Interviewer: The target is the heme-degrading monooxygenase HmoA from Actinomycetes: MITLVNKVTVTGDLAEFERAHSAVAEFMRVQPGARRFQLLRSAEDPTVFVEVAEWESRDHHARALAAPGFYERAGVMRSLAEFERAMYDVVRTEEPSSGA

The starting binder is a nanobody, numbered sequentially along its chain: QVQLQESGGGLVQAGGSLRLSCAASGGISDIEMMAWFRQAPGKAREFAAGIKIETDAKDYEDSVKGRFTISRDNAKNTMYLQMNSLKPEDTAVYYCAAWVTRRTNPNGREKMRFYWGKGTQVTVSS

This is the structural model for those sequences.
Amino acid sequence: MITLVNKVTVTGDLAEFERAHSAVAEFMRVQPGARRFQLLRSAEDPTVFVEVAEWESRDHHARALAAPGFYERAGVMRSLAEFERAMYDVVRTEEPSSGA
Amino acid sequence: QVQLQESGGGLVQAGGSLRLSCAASGGISDIEMMAWFRQAPGKAREFAAGIKIETDAKDYEDSVKGRFTISRDNAKNTMYLQMNSLKPEDTAVYYCAAWVTRRTNPNGREKMRFYWGKGTQVTVSS
Repeated sequence: MITLVNKVTVTGDLAEFERAHSAVAEFMRVQPGARRFQLLRSAEDPTVFVEVAEWESRDHHARALAAPGFYERAGVMRSLAEFERAMYDVVRTEEPSSGA
Repeated sequence: QVQLQESGGGLVQAGGSLRLSCAASGGISDIEMMAWFRQAPGKAREFAAGIKIETDAKDYEDSVKGRFTISRDNAKNTMYLQMNSLKPEDTAVYYCAAWVTRRTNPNGREKMRFYWGKGTQVTVSS
């Protein structure tokens, strides 16, 4: 399993970006190997977001990018923002105490 | 620093054809996807057609599917949009766009940025 972290700086209309991102997320969440996706907005700068996307493998993610219909949706989203993306392995997950 | 230059726009009668060209220069080896967008008067800029450079995979907005064909010439770093059976609702400024992805290594950070051309006017008279 891999985690993709994508820093997004919106350069276009924010409402259009959010709609375009939602369209991409809907498309991607039905692709083989898709797991949980989160879109975080910066508390300090409303034009800055971070997407955290979990995939079963790099190959699953690569196949999703190659799927028909991806460019139509992603092209719209990509036209509204700049992106910095990297892939990560989970090193550790810490759970809260169960006695709470 | 990708630079995009469109050409081939003009006035055409409904039912006619035009071929748009977009020449890319600068950091062209980093281009992963090129696309055509269009903006009709009073409307938002919308995706019309796109092509992924590595795979030649193509995608079209539904209203142009079957009428428009995106292609490219590998040797000239030029993308084309063949527009057939043109309708008055195709009247718009057409923008070439390129999605650039730069990597520091195969597993490194990716920076993705979108570049626009200046646009070319297409007018379809009834």

Designer: All structures and binding effects here are predictions from computer models, not measurements.

Interviewer: What does F114E do in the binder's CDR3?

Designer: Predicted affinity is much lower. F114 lies against the target's helical residues R78 and S79, but with glutamate the model cannot place the binder reliably. A charge probably substitutes poorly for that ring, even near an arginine.

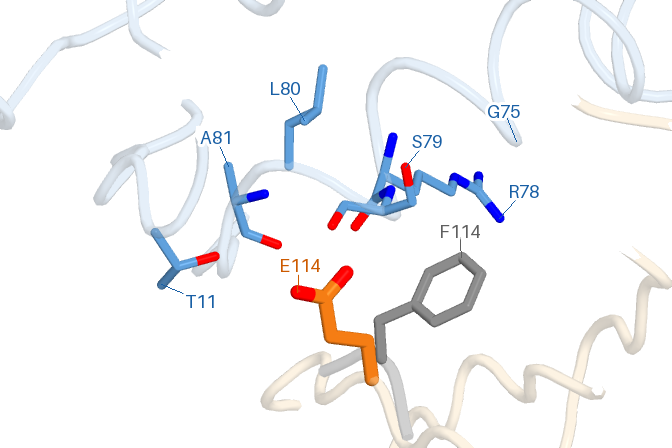
F114E, overlaid on the earlier pose near target R78 and S79, with the old side chain gray, the new one orange and target residues blue. Each close-up shows one of several predicted models, with close polar atoms joined by dashes; the text goes by what most predictions agree on, which may be fewer bonds.

Interviewer: What about M112L, in the same loop?

Designer: It leaves predicted affinity about the same. Like methionine, leucine touches the target's F83 and R85 and keeps a backbone hydrogen bond with F83, which requires no particular side chain. We keep methionine.

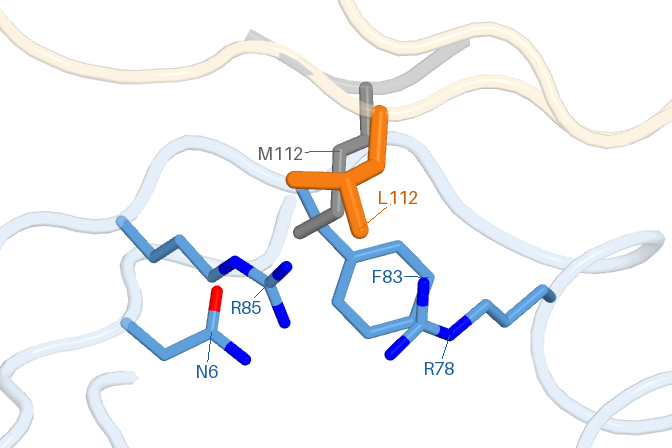
M112L beside target F83 and R85.

Interviewer: And F114Q?

Designer: There is little change in predicted affinity. Glutamine gives up the target's S79, keeps R78 and hydrogen-bonds to the backbone of G75, perhaps compensating for the ring. Binder D59 also loses its contacts with target E72. The parent sequence stands.

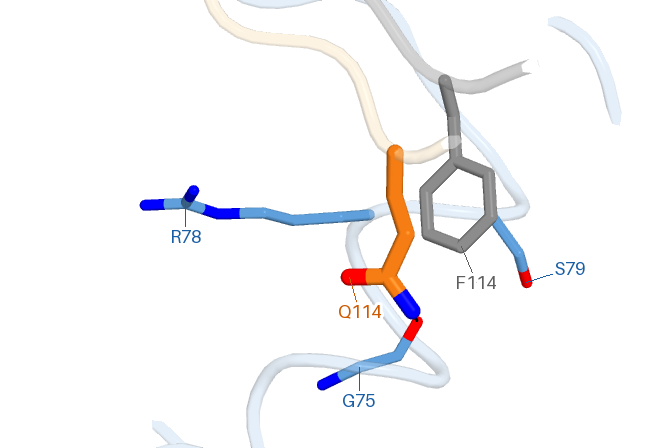
F114Q with target G75, R78 and S79.

Interviewer: How does F114Y compare?

Designer: Predicted affinity is higher, so this becomes the parent sequence. Tyrosine rests on the target's R78 and S79 just as phenylalanine does. Its hydroxyl may suit these polar surroundings, though no new contact explains the gain.

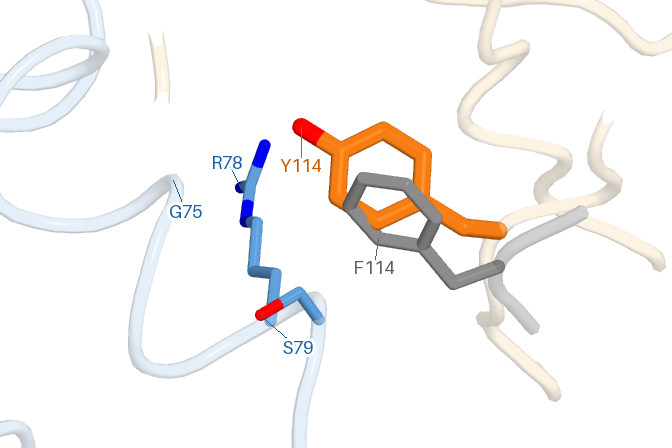
F114Y near target R78 and S79.

Interviewer: What happens with W99M in CDR3?

Designer: The candidate has far lower predicted affinity. W99 spans the target's helix and strand, touching R78 and F83, and with methionine no dependable pose emerges. A thin, flexible chain presumably cannot replace that broad ring.

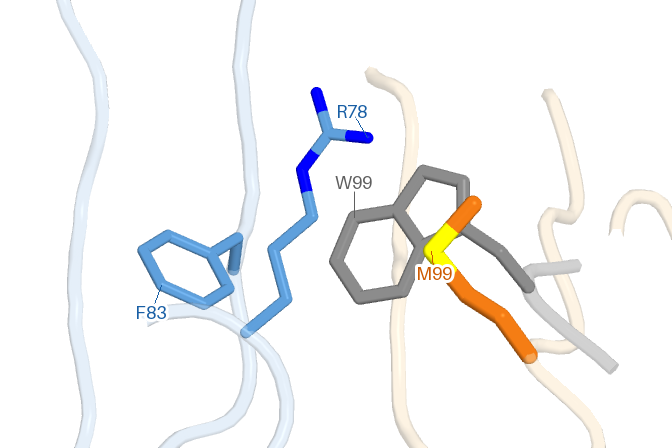
W99M alongside target R78 and F83.

Interviewer: Take M33S/K52Y/M112Q, one mutation in each CDR.

Designer: Together they give higher predicted affinity, and all three enter the parent sequence. In CDR1, serine gives up methionine's steady contact with target Y71. In CDR2, tyrosine replaces lysine against that same ring. Q112 keeps the backbone bond to target F83 and touches R85, but no longer packs against F83. No single mutation can take the credit.

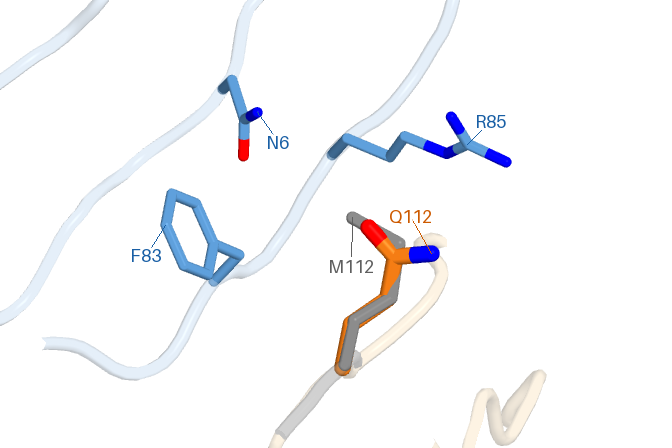
M112Q, one of the three mutations, near target F83 and R85.

Interviewer: What comes of R109H/K111L/R113Y in CDR3?

Designer: Predicted affinity ends up much lower. The binder's R109 and R113 form salt bridges with the target's E84 and E82, and both disappear. H109 hydrogen-bonds to E84 and touches A86, L111 still touches E84, and Y113 still touches E82. Removing three positive charges opposite an acidic strand is a plausible cause, but their shares cannot be separated.

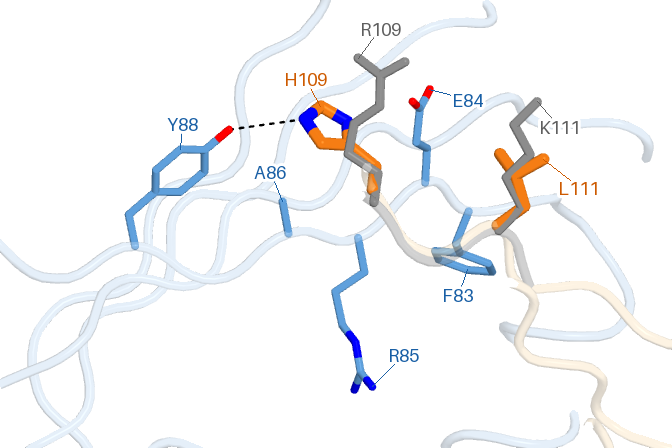
R109H and K111L near target E84, R85 and A86.

Interviewer: How does D59V fare in CDR2?

Designer: It comes out higher in predicted affinity and joins the parent sequence. Aspartate hydrogen-bonds to the target backbone at G69, Y71 and E72, whereas valine simply sits against Y71 and E72. Binder D62 also stops lying close to the like-charged E72. Less negative charge near that glutamate, plus nonpolar contact, may outweigh the lost bonds.

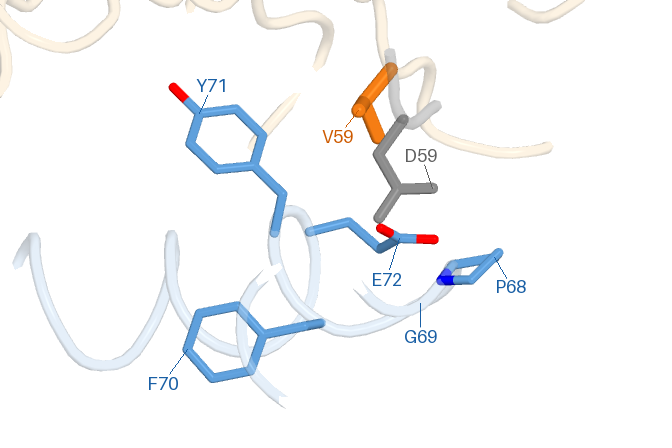
D59V beside target G69, Y71 and E72.

Interviewer: And M34E in CDR1?

Designer: Predicted affinity hardly moves. Methionine only grazes target Y71. The glutamate variant hydrogen-bonds to Y71 through its own backbone, with no evident benefit, so M34 stays.

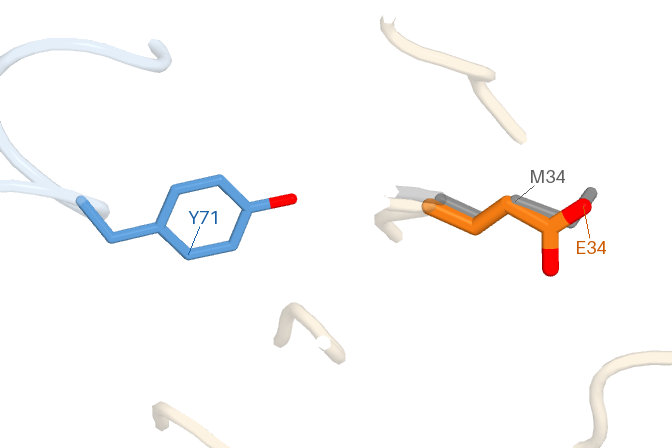
M34E near target Y71.

Interviewer: Next door, what does S33L do?

Designer: Predicted affinity is far lower. In the current parent sequence, S33 touches target Y71 and hydrogen-bonds to it. Leucine keeps only the packing, and the binder's framework residue F47 loses target E72. The missing bond or the branched bulk may be responsible, although the earlier methionine shows that a larger residue can fit in another context.

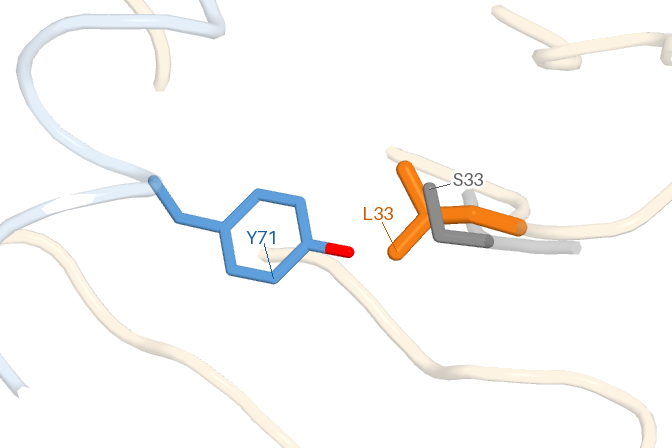
S33L next to target Y71.

Interviewer: What about R113K in CDR3?

Designer: The two versions have similar predicted affinity. Lysine preserves both the packing and the salt bridge with target E82, suggesting that either positive residue serves. Arginine remains.

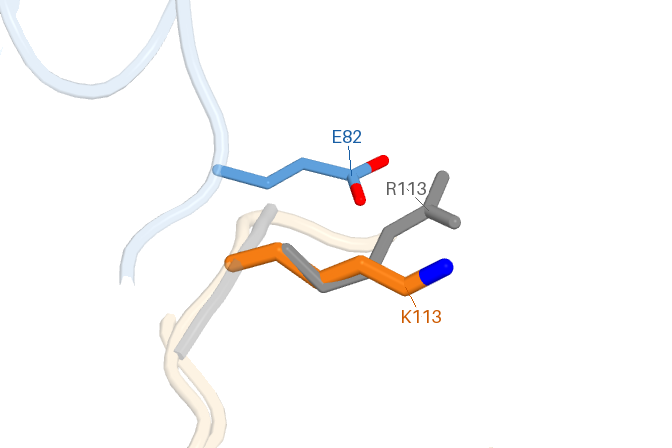
R113K opposite target E82.

Interviewer: And the same swap as R109K?

Designer: Again, predicted affinity is essentially unchanged. Lysine still touches target E84 but loses the salt bridge, so that pairing seems dispensable, at least while the charge remains. The parent sequence keeps R109.

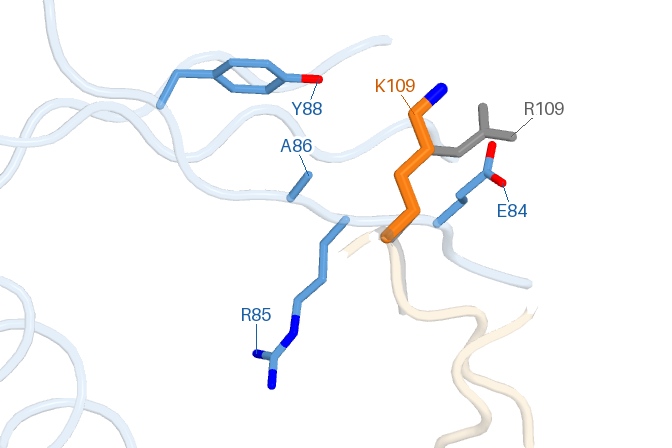
R109K near target E84 and A86.

Interviewer: What does Q112E bring?

Designer: Much lower predicted affinity. Glutamate retains the backbone bond with target F83 and the packing against R85, and even adds a salt bridge to R85, so the contacts do not explain the loss. Methionine, leucine and glutamine are all uncharged; perhaps a negative charge is costly so near the target's acidic strand.

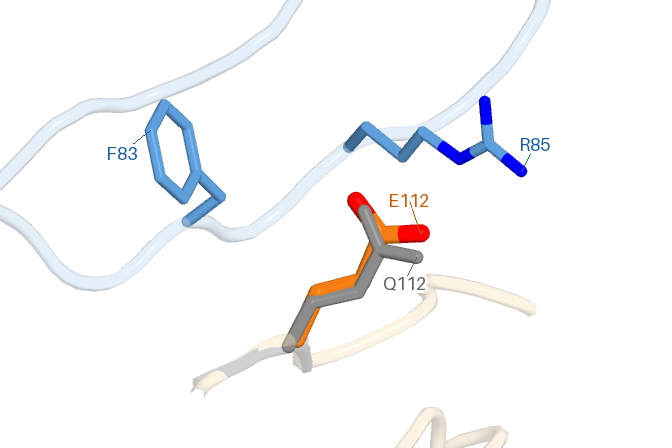
Q112E with target F83 and R85.

Interviewer: How about I51V in CDR2?

Designer: No real difference appears in predicted affinity. Both side chains make only marginal contact with target Y71, while binder R109 picks up a contact with target A86. We retain isoleucine.

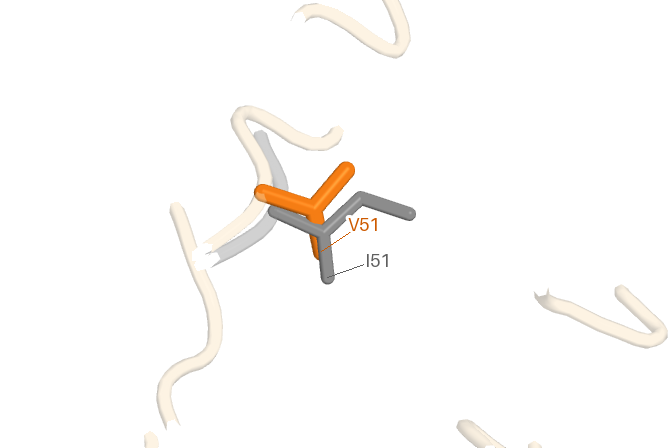
I51V, with no target residue close enough to be drawn.

Interviewer: What is the effect of E110Y in CDR3?

Designer: Predicted affinity is lower. Tyrosine keeps the backbone hydrogen bond with target R85 but replaces glutamate's salt bridge with packing. Binder Q112 switches from packing against R85 to hydrogen-bonding with it, and R109 reaches target A86. These apparently fail to repay the lost charge pair.

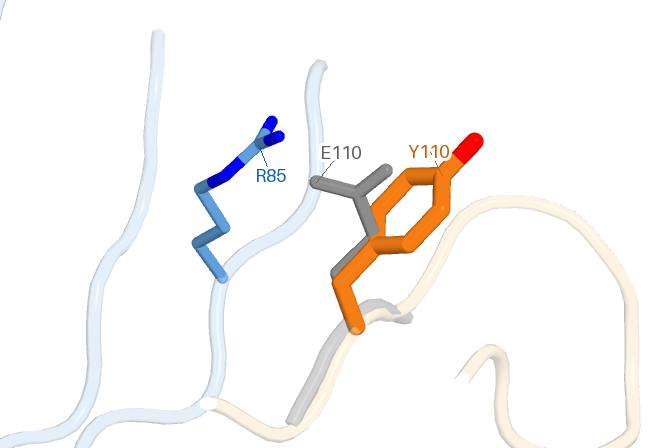
E110Y beside target R85.

Interviewer: And Y52L in CDR2?

Designer: Predicted affinity holds about level. Leucine lies against target Y71 as tyrosine does, so an aromatic ring seems unnecessary here. Y52 stays in the parent sequence.

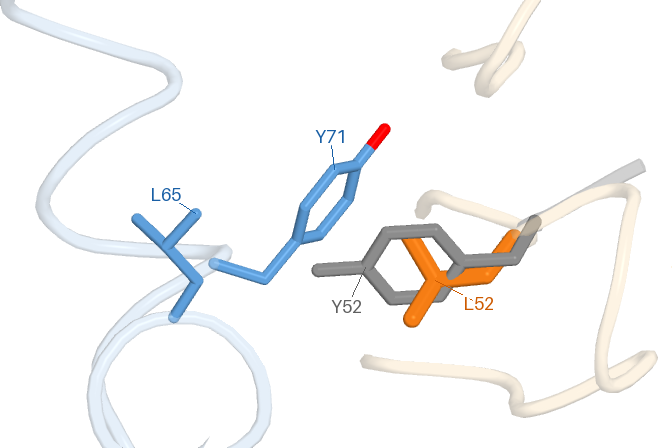
Y52L near target L65 and Y71.

Interviewer: What happens with Y114Q in CDR3?

Designer: This candidate is far lower in predicted affinity. Tyrosine covers the target's R78 and S79, while glutamine yields no trustworthy pose. Glutamine matched phenylalanine earlier, but now it replaces the more favorable tyrosine in a binder changed at four other positions. Its tolerance seems to depend on context.

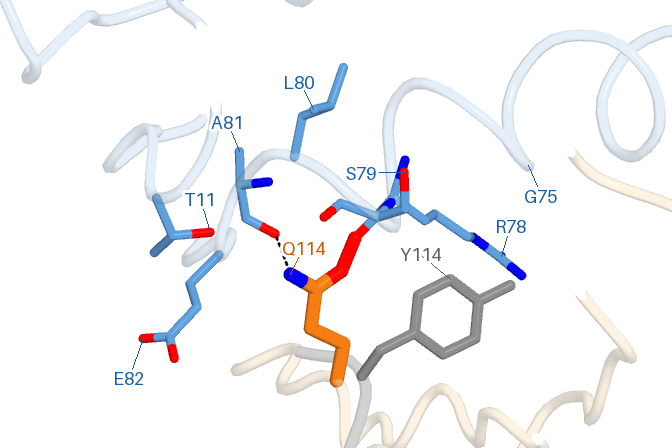
Y114Q near target G75, R78 and S79.

Interviewer: Which design comes out best overall?

Designer: The one carrying M33S/K52Y/D59V/M112Q/F114Y, with much higher predicted affinity than the start and a confidently modelled interface: QVQLQESGGGLVQAGGSLRLSCAASGGISDIESMAWFRQAPGKAREFAAGIYIETDAKVYEDSVKGRFTISRDNAKNTMYLQMNSLKPEDTAVYYCAAWVTRRTNPNGREKQRYYWGKGTQVTVSS

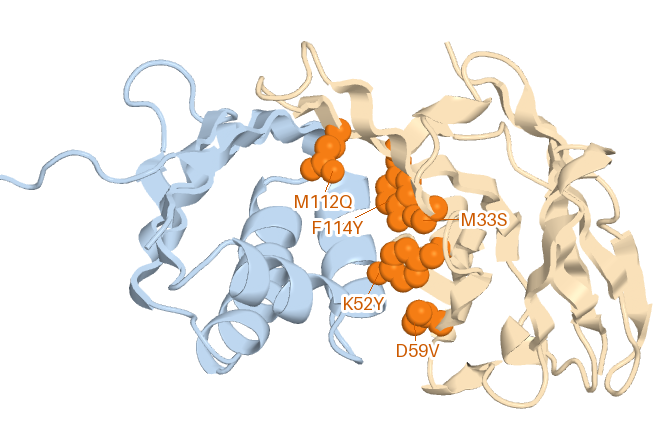
The final complex, with the target pale blue, the binder pale orange and side chains that differ from the start as orange spheres.

Interviewer: So what does this target want from a binder?

Designer: The predictions favor aromatic cover around its helix: binder W99 across target R78 and F83, and Y114 on R78 and S79. Framework residues F37, F47 and W116 also touch the helical surface, though no candidate varies them. Around target Y71, they favor a small hydrogen-bonding serine at binder position 33, tyrosine or leucine at 52, and valine over aspartate at 59.

Along the target's strand, they favor backbone hydrogen bonds from binder positions 110 and 112, with glutamate at 110 to pair with target R85 and an uncharged residue at 112. Positive side chains at 109, 111 and 113 suit the target's E82 and E84, and lysine serves as well as arginine at 109 or 113.

They disfavor removing those positive charges together, glutamate at 112 or 114, leucine at 33, tyrosine at 110, and losing the ring at 99 or, in the final design, at 114.